# Side-chain chemistry of a minibinder against a clostridial ferritin-like protein

The site on this ferritin-like domain-containing protein from Clostridium posed a mixed chemical problem. Its largely helical surface set methionines, isoleucines and a phenylalanine beside lysines and acidic residues, so a binder had to cover nonpolar groups while accommodating nearby charges.

Target sequence: MKNRNINDLNTLLKGEYMAIDKYDHYIKGIVNEQVKGELQNIQKMHKKQAENISTKIQQLGGNPLNGSGITGFISDIASNIRNEKDAQSILKGAIEGEKMGLDATTQILNNITDEDSKNLINGIINENRNALSALGSITNNSNNIQ

Starting 73-residue minibinder: MAEAVREFEAFLDALMADDELSLEEKQRRFKRVARATGRRIKKIKDPKERRLATFKYNVGRIDFAEYVQERSQ

All structures and binding effects described here came from computation rather than experiment. The binder met the target through its third helix. Mutations refer to binder residues, and each variant was built on and compared with the baseline, the best design up to that point.

## Leu52→Tyr/Thr54→Trp/Ile62→Tyr

Leu52→Tyr/Thr54→Trp/Ile62→Tyr ranked far lower. Tyr52 lost the leucine's contact with target Asp103, Trp54 only grazed target Met100, and Tyr62 exchanged target Ile77 for Ile70 and Phe73. Neighboring contacts also disappeared, suggesting that the added bulk disturbed the helix's fit.

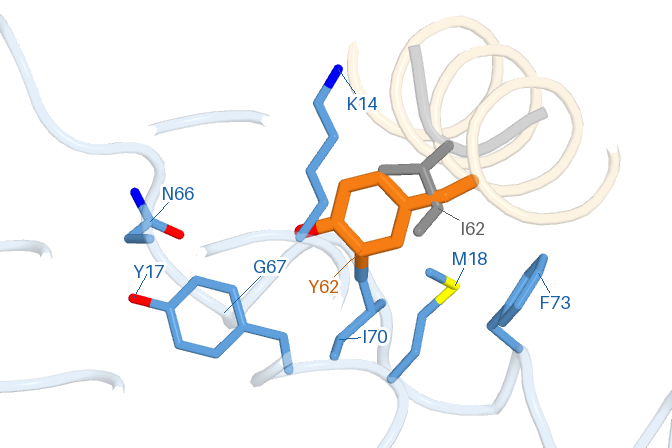
Ile62→Tyr near target Lys14, Met18, Ile70 and Phe73, with the old side chain gray, the new one orange and target residues blue. Here and below, any dashes link polar atoms that lie close in one sampled model; only those that persist from model to model count as bonds in the text.

## Phe55→Pro

Predicted affinity fell sharply with Phe55→Pro. The phenylalanine had lain against target Thr11, Gly15, Met18, Met100 and Ala104, and the variant could not be placed reliably. Proline removed the ring and probably also distorted the helix.

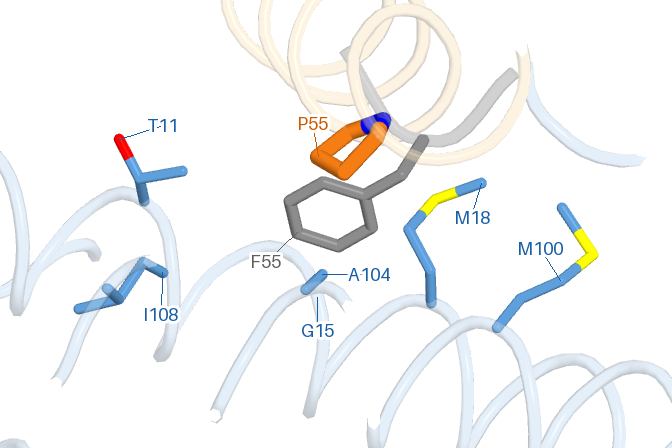
Phe55→Pro beside target Thr11, Gly15, Met100 and Ala104.

## Phe55→Asn/Asn58→Phe

Phe55→Asn/Asn58→Phe produced a large predicted loss and no dependable binding geometry. A small amide was presumably a poor match for the ring's mostly nonpolar surroundings. Introducing a ring at position 58, where asparagine had touched target Met18 and Ile77, did not compensate.

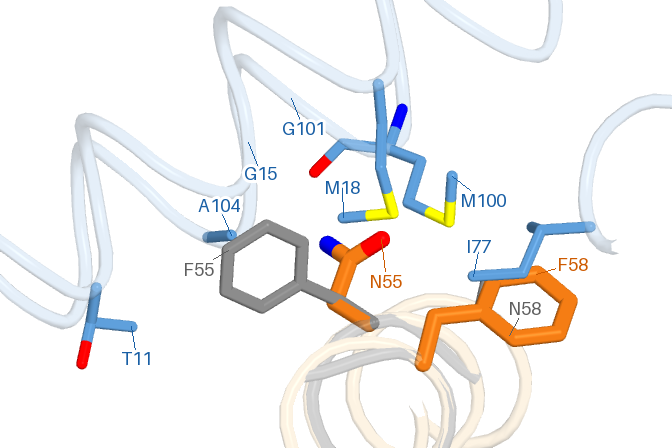
Phe55→Asn/Asn58→Phe laid onto the earlier pose, near target Met18, Ile77 and Met100.

## Leu52→Ala/Arg61→Leu

With Leu52→Ala/Arg61→Leu, the ranking was about unchanged. Ala52 gave up target Asp103, Ala104 and Gln107, while position 61 moved from target Phe73 and Ile77 to Ile74. The binder shifted, bringing its Phe30 and Lys31 against target Ile77, which may have offset the losses.

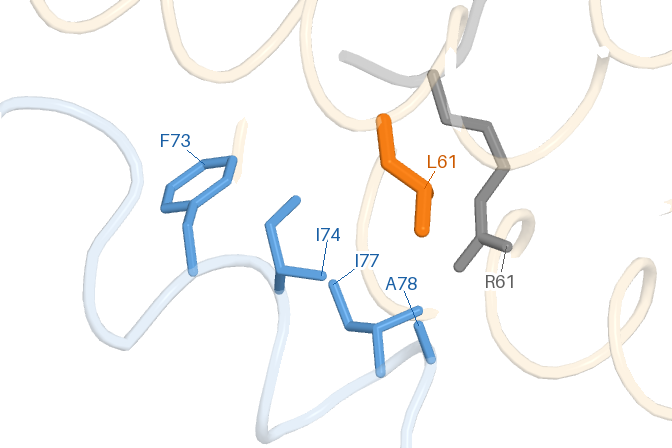
Arg61→Leu beside target Phe73, Ile74 and Ile77.

## Phe55→Ile/Arg61→Phe

The Phe55→Ile/Arg61→Phe variant ranked much lower, and its placement was uncertain. Branched isoleucine may have failed to reproduce the flat ring's fit against target Gly15 and Ala104, although Phe61 could also have contributed by replacing the arginine beside target Phe73 and Ile77.

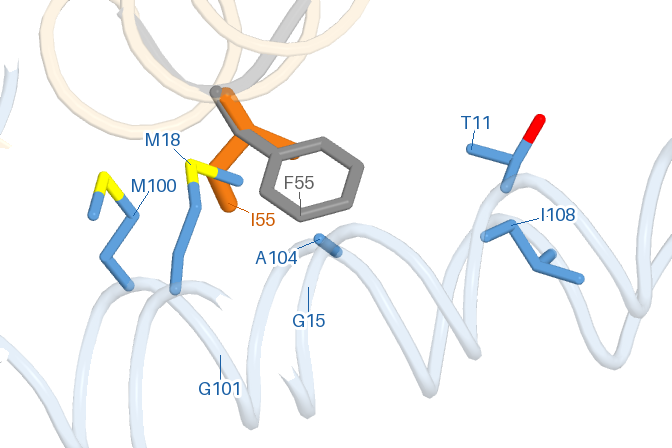
Phe55→Ile laid onto the earlier pose, near target Gly15, Met100 and Ala104.

## Phe55→Met

Phe55→Met alone caused a steep fall in predicted affinity, leaving no reliable model of the complex. Methionine is hydrophobic and favors helices, so the space between target Gly15, Met100 and Ala104 appeared to require the ring's breadth and rigidity as well.

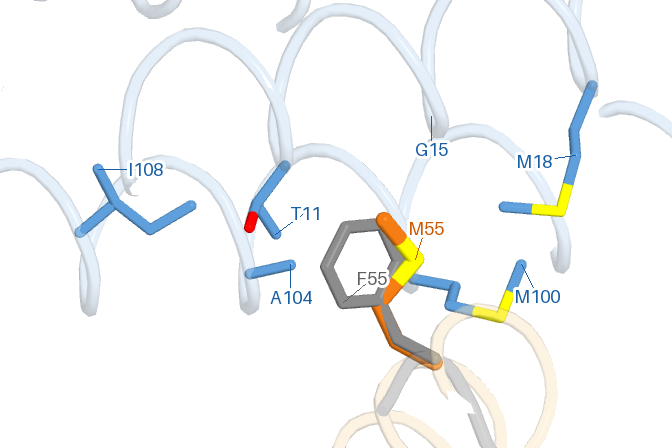
Phe55→Met among target Gly15, Met18, Met100 and Ala104.

## Glu66→Ile

Glu66→Ile ranked higher and became the baseline. Glutamate had touched target Ile70; isoleucine kept that contact and added Leu65, in a target loop. A hydrocarbon side chain probably suited this aliphatic patch better than a carboxylate, which is costly to withdraw from water.

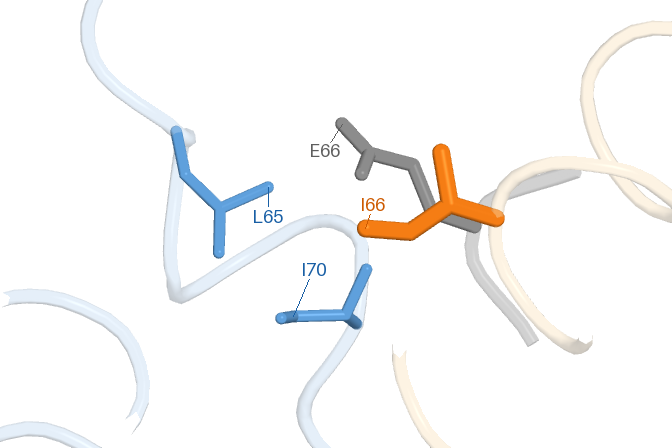
Glu66→Ile beside target Leu65 and Ile70.

## Glu3→Arg

Predicted affinity held steady after Glu3→Arg, which was not retained. Neither side chain made lasting target contact from the first helix, consistent with the indifference to charge reversal.

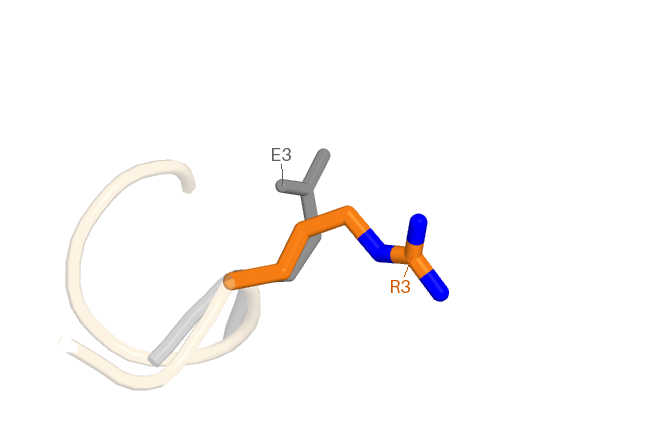
Glu3→Arg, with no target residue close enough to be drawn.

## Leu52→Ile

Leu52→Ile ranked level with the baseline and was set aside. The isomer still met target Asp103 and Gln107 but no longer reached Ala104, a contact that seemed dispensable here.

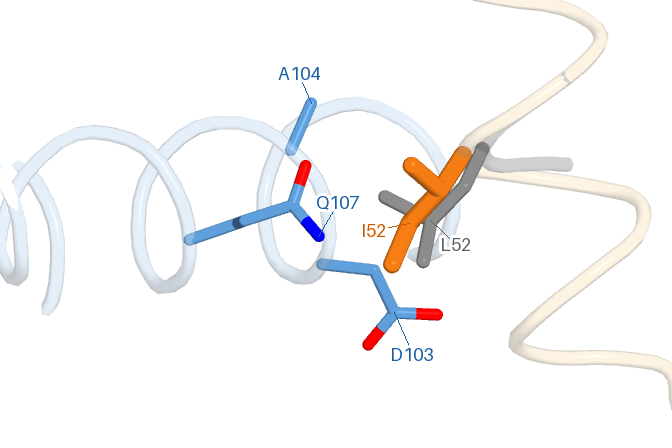
Leu52→Ile near target Asp103, Ala104 and Gln107.

## Phe55→Leu/Asn58→Ser/Asp63→Gln

A large predicted loss followed Phe55→Leu/Asn58→Ser/Asp63→Gln, with no trustworthy bound arrangement. The mutations removed the ring, shortened the side chain facing target Met18 and Ile77, and neutralized the salt-bridge partner of target Lys14. Losing Phe55 could have sufficed, so the other effects remained unresolved.

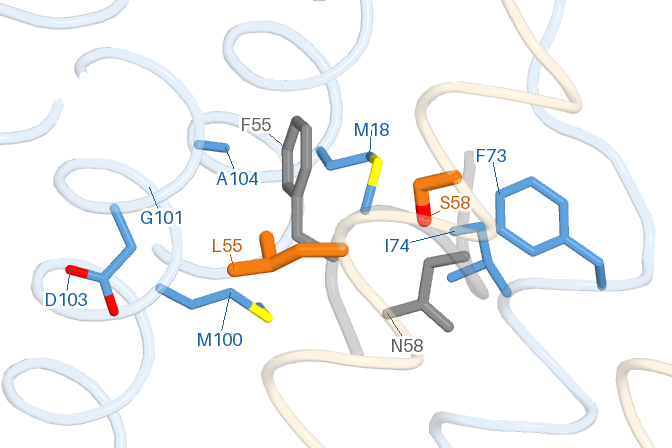
Phe55→Leu/Asn58→Ser near target Met18, Phe73 and Met100.

## Arg51→Glu

Arg51→Glu ranked far below the baseline and could not be positioned with confidence. Arginine had formed salt bridges with target Glu96 and Asp103 while resting against Lys99 and Met100. Glutamate likely turned that attraction into repulsion.

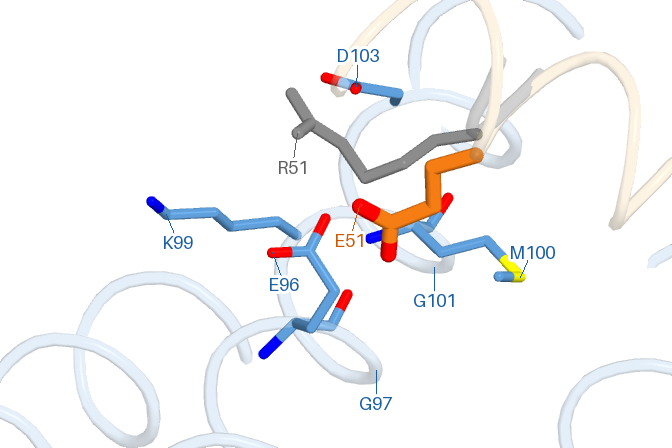
Arg51→Glu laid onto the earlier pose, near target Glu96, Lys99 and Asp103.

## Met16→Phe/Ile62→Leu

Predicted affinity rose with Met16→Phe/Ile62→Leu, and both mutations were carried forward. Leu62 kept target Lys14 and Ile77 and traded Met18 for Ile70; binder Phe55 also lost Met18. Position 16 had no persistent target contact before or after. Leucine's shape and helical preference may have helped, but an indirect effect of Phe16 could not be excluded.

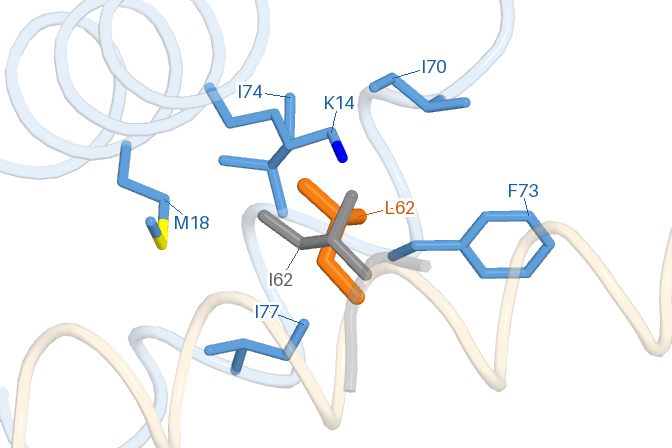
Ile62→Leu among target Lys14, Met18, Ile70 and Ile77.

## Met1→Leu/Val59→Ile

Met1→Leu/Val59→Ile made little predicted difference and was not kept. Position 1 lost a faint contact with target Gln107. Ile59 met target Thr11 and Lys14 more fully than valine had, but binder Phe55 lost target Gly15, perhaps cancelling any benefit.

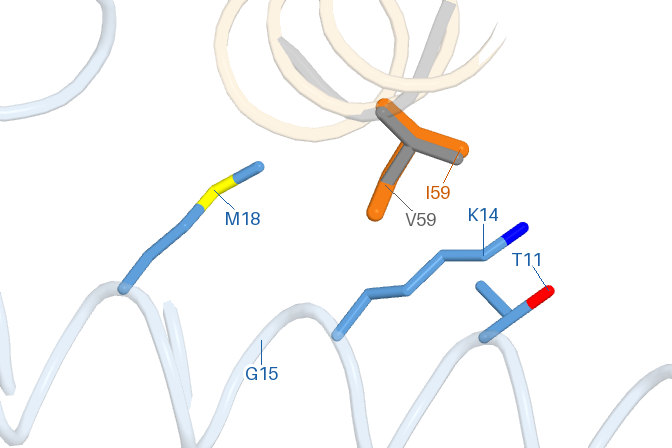
Val59→Ile beside target Thr11, Lys14 and Gly15.

## Val59→Phe/Gln69→Tyr

The ranking dropped steeply for Val59→Phe/Gln69→Tyr, whose binding mode was unresolved. Valine had only brushed target Thr11, Lys14 and Met18, while glutamine had hydrogen-bonded to the backbone of target Gly69 and touched Phe73. Crowding by either ring was plausible.

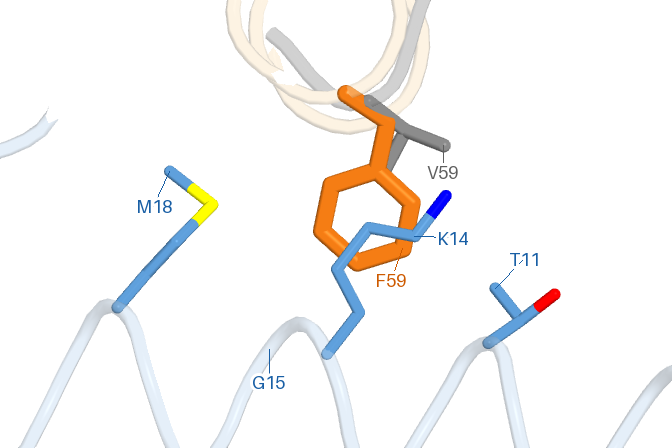
Val59→Phe near target Thr11, Lys14 and Met18.

## Leu52→Ile/Lys56→His/Asn58→Leu

Leu52→Ile/Lys56→His/Asn58→Leu gave a predicted gain and became the baseline. His56 preserved the hydrogen bond to target Gln107 and added contact with Ile108. Leu58 kept target Met18 and Ile77 and reached Met100, replacing an amide in nonpolar surroundings. Ile52 again lost target Ala104; its earlier neutrality pointed toward the other mutations, without separating them.

Elsewhere, binder Val59 gained target Lys14 and binder Leu62 gained target Phe73. Binder Arg51 lost contact with target Glu96, and binder Gln69 lost its hydrogen bond.

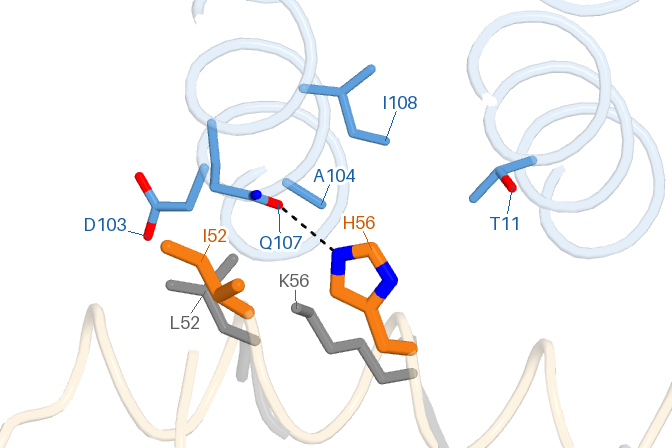
Leu52→Ile/Lys56→His near target Asp103, Gln107 and Ile108.

## Arg61→Leu/Ala65→Lys/Gln69→Lys

Arg61→Leu/Ala65→Lys/Gln69→Lys ranked about the same, so the baseline stood. Position 61 switched from target Ile77 to Phe73, Lys65 kept target Phe73 and formed a salt bridge with Asp76, and Lys69 made a marginal new contact with target Gly69. The added ion pair may have done little more than repay its desolvation cost.

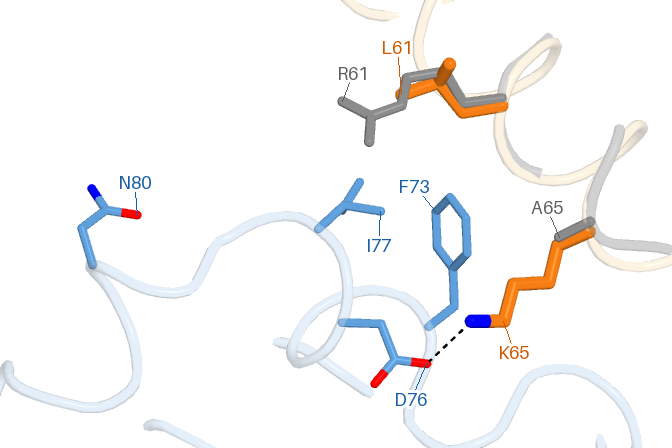
Ala65→Lys/Arg61→Leu beside target Phe73, Asp76 and Ile77.

## Thr54→Met/His56→Trp/Asp63→Phe

Predicted affinity fell far with Thr54→Met/His56→Trp/Asp63→Phe, and no convincing complex emerged. Larger side chains replaced the threonine against target Met100, the histidine bonded to target Gln107 and the aspartate paired with target Lys14. Crowding, lost polar interactions or both could have been responsible.

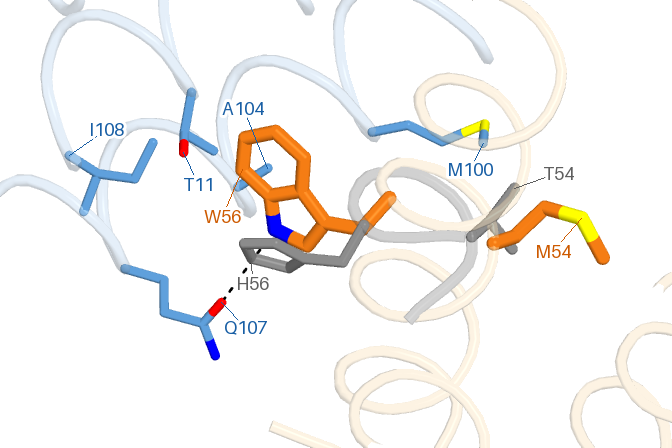
His56→Trp/Thr54→Met near target Met100, Gln107 and Ile108.

## Val68→Ala

Val68→Ala left the ranking essentially unchanged and was not adopted. Although this position lay on the binding helix, neither side chain consistently touched the target.

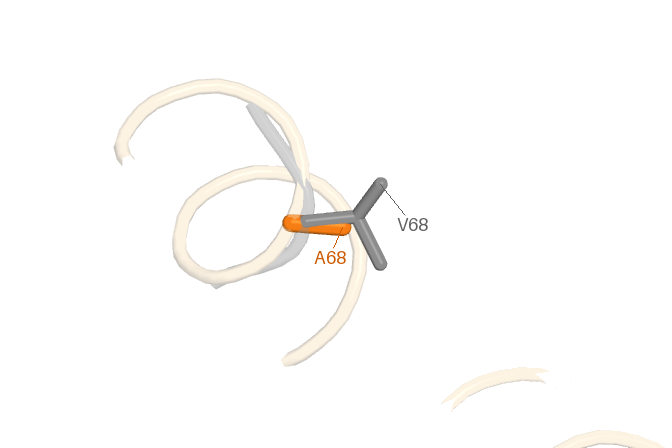
Val68→Ala, with no target residue near enough to be shown.

## The final design and the target's preferences

The best design combined Met16→Phe/Leu52→Ile/Lys56→His/Asn58→Leu/Ile62→Leu/Glu66→Ile. It ranked far higher than the starting binder, and its interface was predicted with confidence.

Final sequence: MAEAVREFEAFLDALFADDELSLEEKQRRFKRVARATGRRIKKIKDPKERRIATFHYLVGRLDFAIYVQERSQ

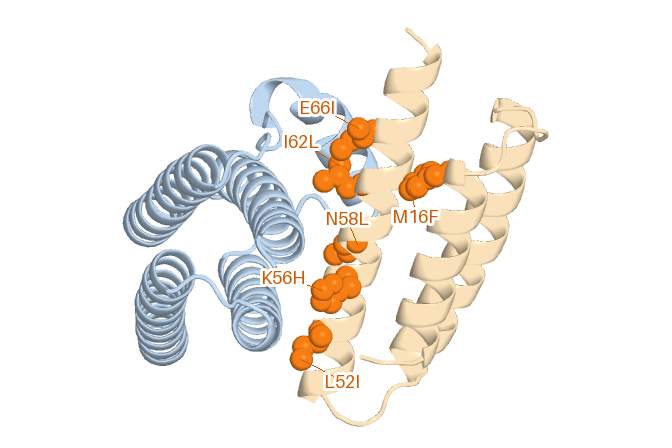
The final complex, with the target pale blue, the binder pale orange and side chains that differ from the start as orange spheres.

The predictions favored keeping binder Phe55 against target Thr11, Gly15, Met100 and Ala104, and binder Arg51 paired with target Asp103. Single substitutions at either position brought large predicted losses.

Along the same helix, they favored aliphatic side chains facing nonpolar patches: Ile66 against target Leu65 and Ile70, Leu58 against target Met18, Ile77 and Met100, and Leu62 against target Ile70 and Phe73. Binder His56 hydrogen-bonded to target Gln107 while covering Ile108, and binder Asp63 paired with target Lys14. Of these, only Ile66 was tested in isolation. Binder positions 52 and 61 were more tolerant.

The clearest changes to avoid were removing the ring at position 55 and placing an acid at position 51. Every variant that introduced phenylalanine, tyrosine or tryptophan elsewhere on the binding helix also ranked far lower, though always alongside other mutations. Overall, the predictions favored one well-fitted aromatic ring, flanked by medium-sized hydrophobic residues and complementary polar groups.